# Fitting a minibinder to a Laceyella DUF2487 family protein

The site on this DUF2487 family protein from Laceyella poses a mixed chemical problem. Its helices present aromatic and aliphatic side chains, while an adjoining loop exposes backbone groups between arginines. A binder has to cover the oily surfaces while compensating any polar group it takes away from water.

Target sequence: MILKGIDREQWGSVAAYVDTLLLPISPVRLTGKMLQVDESLFIDELANDLEEKLRGRLLLLPAISYIGQNPEVFKPYINEIIKEMANSGFTYLILLADRAHAAILEDLQEAFAEKTGLVIITHTVEQGEQEGREANLEQAKDQLYQKVLEAWQNHA

Starting binder, 64 residues: MKKKLKYKLVRERIGKLTVYKVYIYDDEGNLEPVQSYFPKNPDAEEPVKKMAEAEVERLNKRLQ

Predicted complex (target, then binder):
Amino acid sequence: MILKGIDREQWGSVAAYVDTLLLPISPVRLTGKMLQVDESLFIDELANDLEEKLRGRLLLLPAISYIGQNPEVFKPYINEIIKEMANSGFTYLILLADRAHAAILEDLQEAFAEKTGLVIITHTVEQGEQEGREANLEQAKDQLYQKVLEAWQNHA
Amino acid sequence: MKKKLKYKLVRERIGKLTVYKVYIYDDEGNLEPVQSYFPKNPDAEEPVKKMAEAEVERLNKRLQ
């Protein structure tokens, strides 16, 4: 399910069966009007693929287009999102981001481990060199899919 | 002669999970998964199956 495309009446009929949130973190850089968006597009392709494969149980949220790279801003912001989602009635939150945020997301996952009813799933990706992009994307799709299935099995 | 494609729903297990997988297949017997519907618990199995059946019907209607 994609949040921005969902009919309110349709949601009422399926909400009981959707327990997993996908939050893409797709940073965009516009230095000197140069569009540095390649990692953002990679993350978006990955998020859309996962939503399609898991359509009946997963809700895709609008991506966070955080341009700043300051961890003192990013970490508290994501921390507040996790706290909000812990009260949403959903069971799983997938945080999908670029490799640069891996350490922060691991810290957040550990900080919320067993402290809320929300299971945090973190996945970080890197597009790599252009020659390997498509292979890296296919590997990331499979790794993310398996990570979600593992989480679902462990908390069933 | 054009390949005739159809979608079908198959109930499977992946580890501890029950899944209703949507496959596309041709008249040569080739089969590929395209979507998976995972009920979160046993009580959700029948409603989720019906959700997946509705999707299969929608997809097959678009092939016509």

At the start, binder Ile14, Leu17 and Phe38, each on a different strand, meet the target helix bearing Leu149, Trp152 and Gln153. The binder's third strand pairs with the backbone of target Lys53, and its helix covers target Val14 and Tyr17.

All structures and binding outcomes here are computational estimates, and none has been measured. Each mutant is compared with the parent sequence, the best design so far, and replaces it only if predicted to bind better.

## K21M and R62L

Predicted affinity for the K21M and R62L mutant goes up, and both mutations are kept. Neither position 21 on the binder's second strand nor 62 on its helix holds a lasting target contact, before or after. Removing positive charge may suit an arginine-bearing site, but the contacts offer no explanation, and neither mutation can be credited alone.

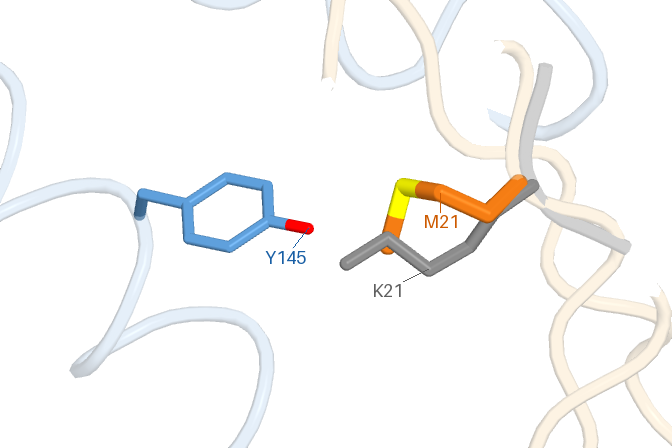
K21M near target Tyr145, with the old side chain gray, the new one orange and the target blue. Here and below, any dashes link polar atoms that lie close in one sampled model; the text follows the consensus of the predictions, so the two can differ.

## Y37N

With Y37N, the binder's predicted affinity falls sharply. Tyr37, on the binder's third strand, lies against target Arg55 and Gly56, whereas asparagine only grazes Gly56. A small amide probably cannot cover this loop as a broad aromatic ring does.

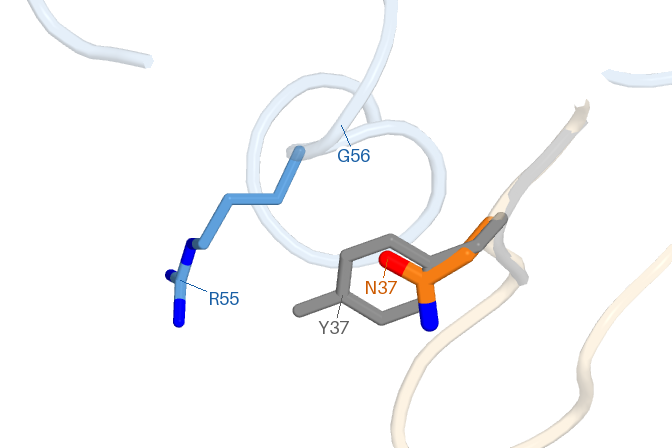
Y37N beside target Arg55 and Gly56.

## M21L and V34H

The computed outcome of M21L with V34H is a loss of binding. Binder position 21 stays out of contact, and third-strand position 34 only brushes target Glu52 with either side chain. Elsewhere, binder Gln35 and Met51 gain contacts, but Lys16 loses its hydrogen bond to target Gln153, and binder Leu17 leaves target Leu149 and Trp152. This suggests a costly shift away from that helix.

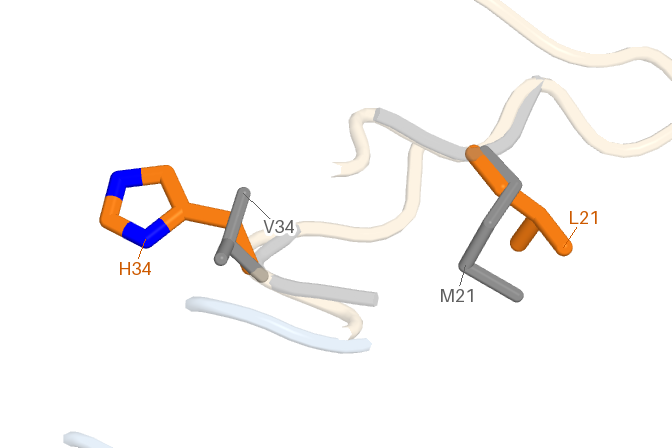
V34H and M21L, with the old binder laid onto the new pose and no target residue close enough to draw.

## K16N

K16N, in a loop within the binding region, has a neutral influence on predicted binding and is not kept. A backbone hydrogen bond to target Gln153 gives way to packing against that residue. Binder Ile14 meanwhile gains a backbone hydrogen bond to target Gln153 and contact with Leu149, which may compensate.

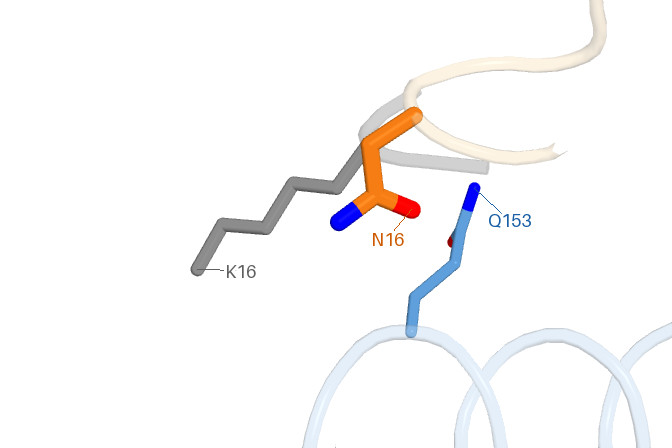
K16N beside target Gln153.

## G15N

The G15N mutant is predicted to be about as tight a binder as the parent sequence, so glycine stays. In this binder loop, asparagine turns a glancing contact with target Gln153 into a hydrogen bond, while binder Met51 gains contact with target Gly56. An exposed hydrogen bond may earn little because it replaces bonds to water.

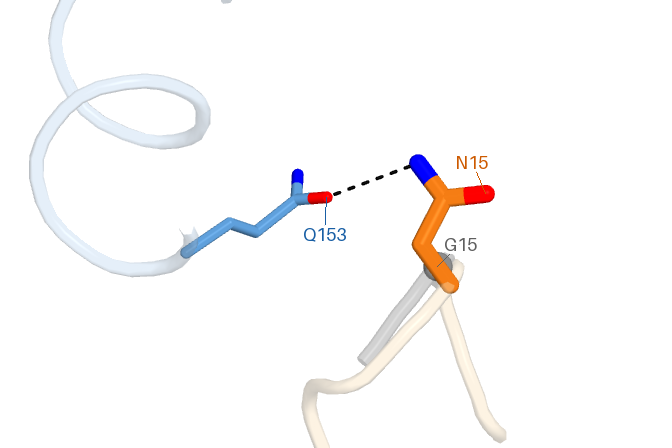
G15N beside target Gln153.

## L17I and P39K

Carrying L17I and P39K, the binder is expected to bind far worse than the parent sequence. Binder Leu17, on the second strand, rests against target Leu149, Trp152 and Gln153, and binder loop residue Pro39 skims target Arg57. The mutant cannot be placed reliably, so its contacts are unknown. Isoleucine's branching near the backbone could spoil the fit, or the arginine could repel the new lysine.

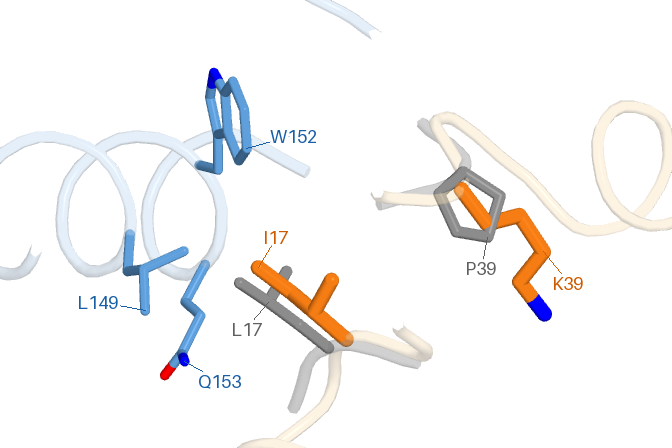
L17I and P39K with target Leu149, Trp152 and Gln153.

## Y37D

Predicted affinity for the Y37D mutant goes down steeply. Aspartate hydrogen-bonds to the backbone of target Gly56, but the ring's packing against Arg55 and Gly56 is gone, as is the bond from binder Lys16 to target Gln153. Together with Y37N, this suggests that covering the loop matters more than offering it a small polar partner, even one opposite in charge to arginine.

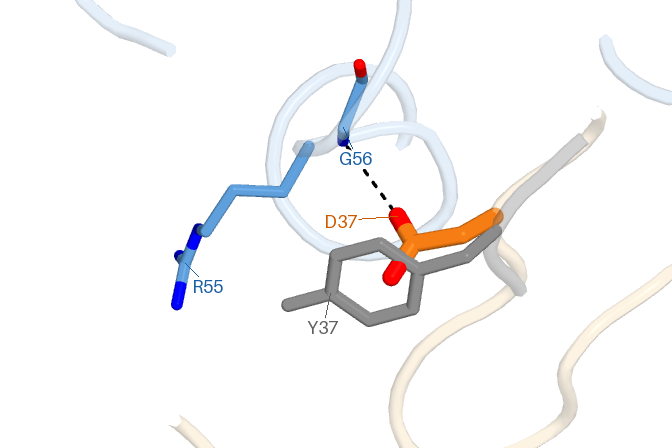
Y37D beside target Arg55 and Gly56.

## L17T and M51K

With L17T and M51K, modelled affinity falls a long way. In the parent sequence, binder Leu17 meets target Leu149, Trp152 and Gln153, while Met51 on the binder's helix meets target Val14 and Tyr17. No dependable arrangement emerges for the mutant. Both hydrophobic patches receive a more polar partner, and either change could be responsible.

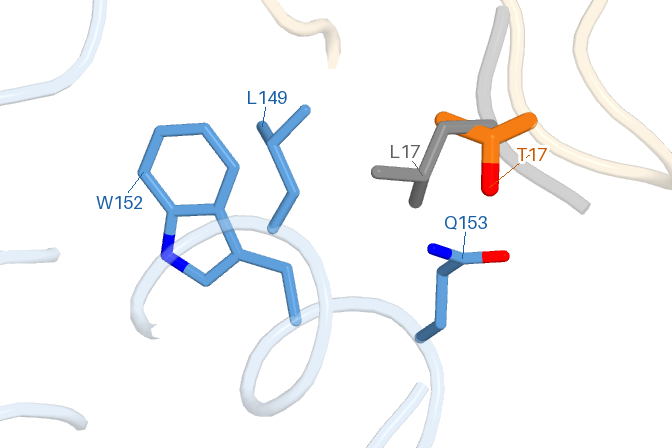
L17T, laid onto the earlier design's pose, with target Leu149, Trp152 and Gln153.

## S36G

The predicted outcome of S36G is a gain in binding, and it joins the parent sequence. Ser36, on the binder's third strand, pairs with the backbone of target Lys53 and hydrogen-bonds to target Tyr145. Glycine pairs instead with the backbones of target Glu52 and Arg55, and binder Tyr37 gains a hydrogen bond to that arginine. Removing the side chain may let the strand settle more comfortably against the target.

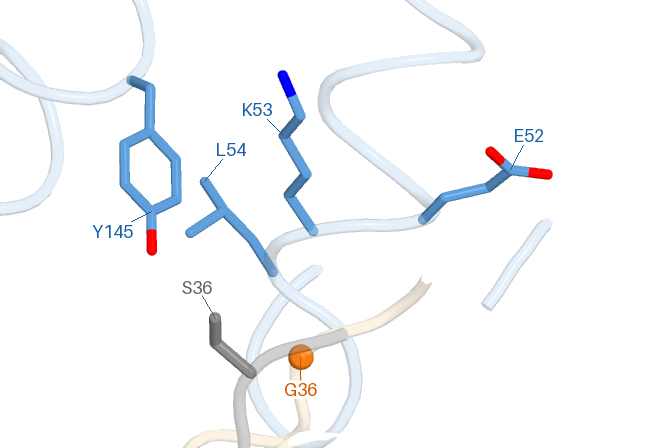
S36G with target Glu52, Lys53, Leu54 and Tyr145.

## I14V and L62E

Together, I14V and L62E strongly disfavor predicted binding. Ile14, on the binder's first strand, reaches target Leu149 and the shorter valine does not, while binder position 62 remains out of contact. Binder Lys16 and Leu17 also lose contacts with the same target helix, although binder Gln35 and Met51 gain some elsewhere. A weakened hydrophobic cluster is a plausible cause, but the new charge may contribute.

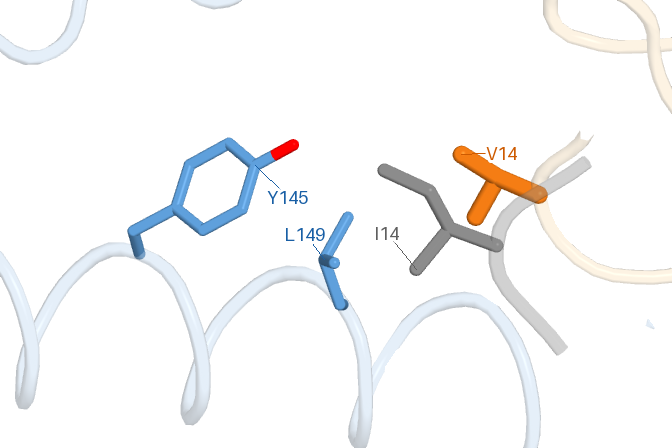
I14V with target Tyr145 and Leu149.

## V48N

V48N yields what is predicted to be a much looser binder than the parent sequence. Val48, on the binder's helix, sits against target Gly56 in the parent sequence, and the mutant has no trustworthy placement. Burying an amide without hydrogen-bond partners is costly, which may be why valine suits this spot better.

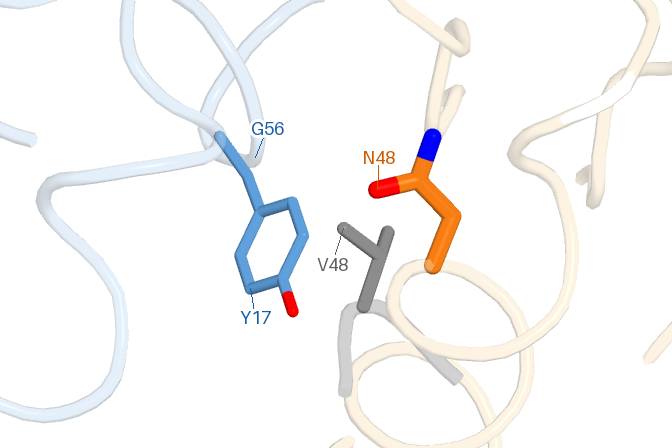
V48N with target Tyr17 and Gly56.

## F38L

Carrying F38L, the binder is modelled to bind worse than the parent sequence. Phe38 reaches from its third strand to target Leu54, Arg57, Tyr145, Leu149 and Trp152. Leucine keeps the backbone pairing with target Arg55 but fits against only Leu54 and Trp152, probably underfilling the space. Binder Met51 gains contacts, while the salt bridge from binder Glu55 to target Arg55 disappears.

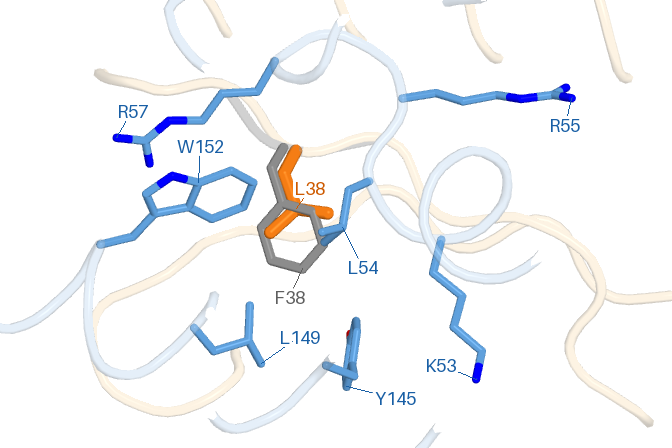
F38L among target residues including Leu54, Arg55, Arg57, Tyr145, Leu149 and Trp152.

## P47H

Predicted affinity for the P47H mutant goes down. Pro47, on the binder's helix, touches target Tyr17, and histidine reaches target Val14 as well. Binder Gln35 and Met51 also gain contacts, yet Lys16 lets go of target Gln153, and binder Leu17 of target Leu149 and Trp152. Extra bulk on one side of the interface may lever the other side open.

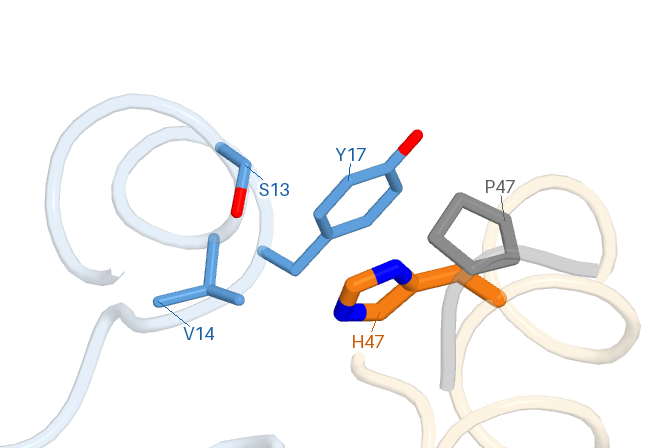
P47H with target Ser13, Val14 and Tyr17.

## M51L

With M51L, computed affinity stays about where it was, and methionine is retained. Either side chain extends from the binder's helix to target Val14, suggesting that a hydrophobic residue of similar size can do the same job.

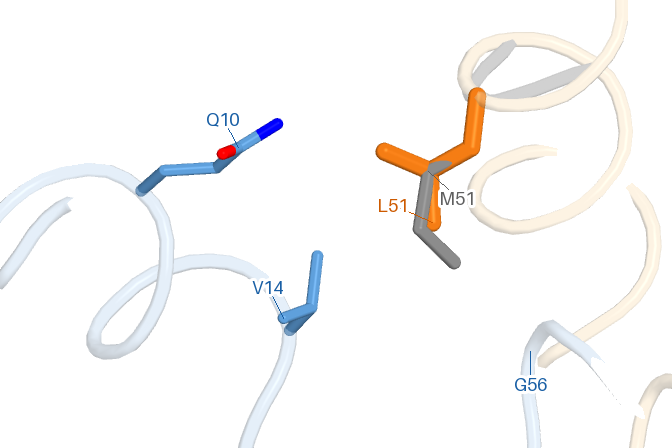
M51L with target Gln10, Val14 and Gly56.

## L31S and K61R

The expected outcome of L31S with K61R is a gain in binding, and both are carried forward. Neither position 31 on the binder's third strand nor 61 on its helix engages the target steadily, before or after. However, binder Gly36 switches its backbone pairing from target Glu52 and Arg55 to Lys53. Binder Tyr37 and Val48 gain contact with target Gly56 and Tyr17 respectively, and binder Gln35 loses a hydrogen bond to target Arg55. The benefit appears indirect and cannot be assigned to either mutation.

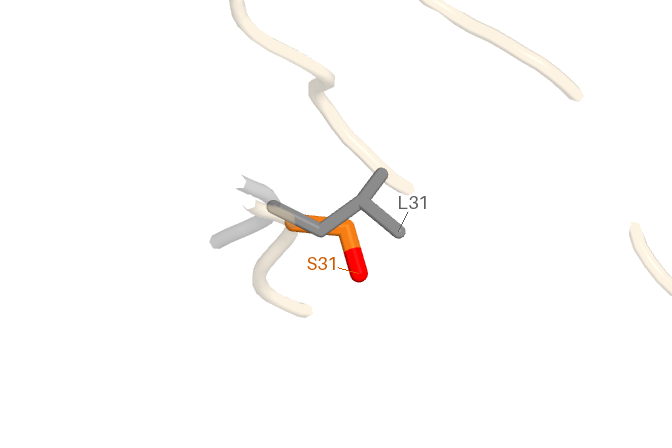
L31S, with no target residue close enough to draw.

## K16V and L17M

K16V and L17M, within the binding region, disfavor predicted binding. Methionine keeps leucine's contacts with target Leu149, Trp152 and Gln153, but valine only brushes Gln153, without the backbone hydrogen bond. Binder Gly36 returns to pairing with target Glu52 and Arg55, and binder Tyr37 leaves target Gly56. Either mutation might disturb how the binder sits.

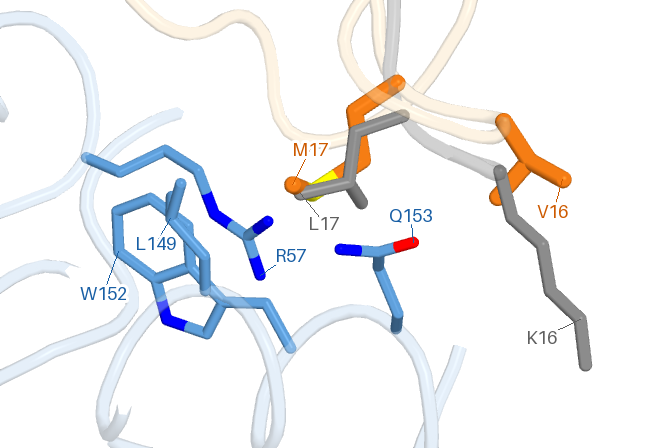
L17M and K16V with target Arg57, Leu149, Trp152 and Gln153.

## G36S

G36S gives a far looser predicted binder than the parent sequence. Serine keeps the backbone pairing with target Lys53 and adds hydrogen bonds to that backbone and to target Tyr145. Binder Phe38 gains contact with that tyrosine, but binder Ile14 loses target Leu149. As with S36G, glycine comes out ahead, perhaps because making room for a side chain costs more than its hydrogen bonds return.

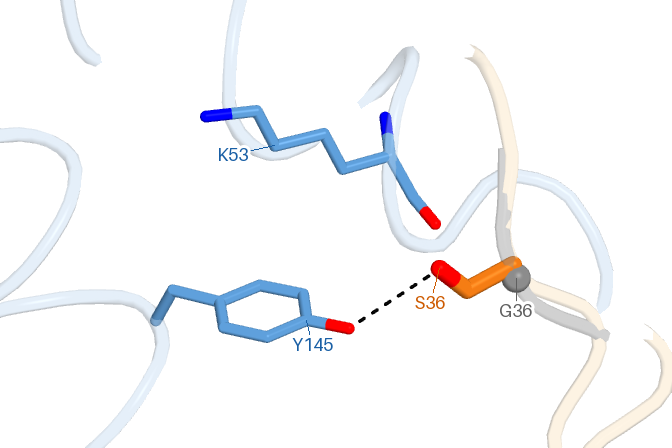
G36S with target Lys53 and Tyr145.

## V34F and M51A

Carrying V34F and M51A, the binder is predicted to bind much worse than the parent sequence. Binder Val34 lightly touches target Glu52 and Lys53, while binder Met51 covers target Val14, Tyr17 and Gly56. The mutant's position on the target is uncertain. Alanine could leave that patch bare, or phenylalanine could crowd the neighboring strand pairing.

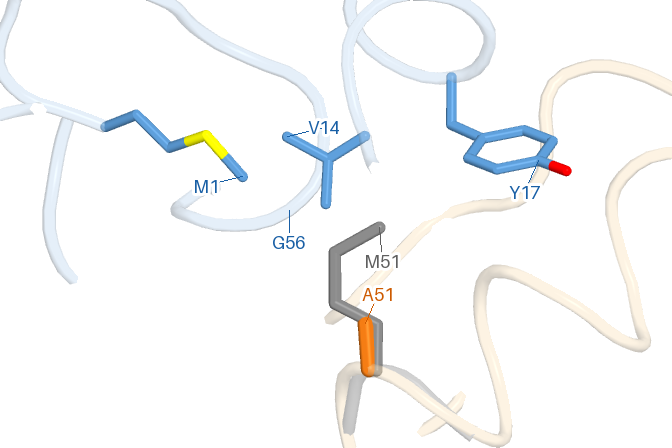
M51A, laid onto the earlier design's pose, with target Met1, Val14, Tyr17 and Gly56.

## The resulting design

The best design overall carries K21M, L31S, S36G, K61R and R62L. It is predicted to bind far better than the starting binder, with a confidently modelled interface.

Final sequence: MKKKLKYKLVRERIGKLTVYMVYIYDDEGNSEPVQGYFPKNPDAEEPVKKMAEAEVERLNRLLQ

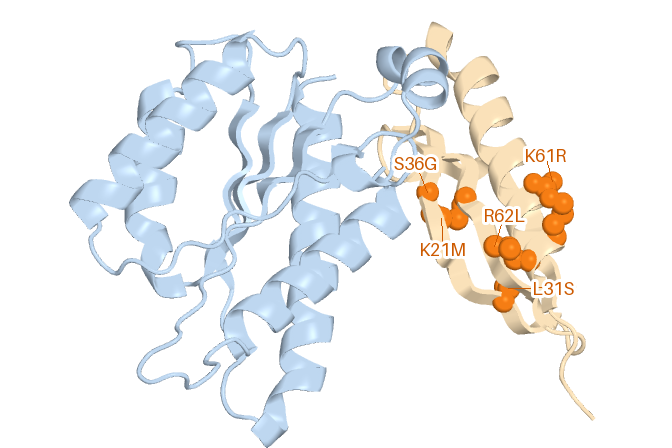
The whole final complex, with the target pale blue, the binder pale orange and side chains that differ from the start as orange spheres.

## What this target wants from a binder

The predictions favor hydrophobic cover for target Leu149 and Trp152, supplied by binder Ile14, Leu17 and Phe38. Position 38 does better with an aromatic ring than with leucine. Isoleucine at 14 and leucine at 17 are the safest choices, though their alternatives appear only in double mutants.

Along target residues 53 to 56, the predictions favor backbone pairing through glycine at binder position 36 and a broad ring at 37. Serine at 36 and small polar residues at 37 are best avoided, even when they add hydrogen bonds.

Against target Val14, Tyr17 and Gly56, the favored binder helix is nonpolar, with compact proline at 47, valine at 48, and methionine or leucine at 51. Histidine at 47 and asparagine at 48 both lower predicted affinity.

Polar contacts border these patches, including a backbone hydrogen bond from binder Lys16 to target Gln153 and a salt bridge from binder Glu55 to target Arg55. Binder loop positions 15 and 16 each tolerate asparagine without predicted benefit. Overall, the predictions favor keeping both hydrophobic patches and the paired strand seated together, and disfavor new contacts that come at the expense of the hold on target Leu149 and Trp152.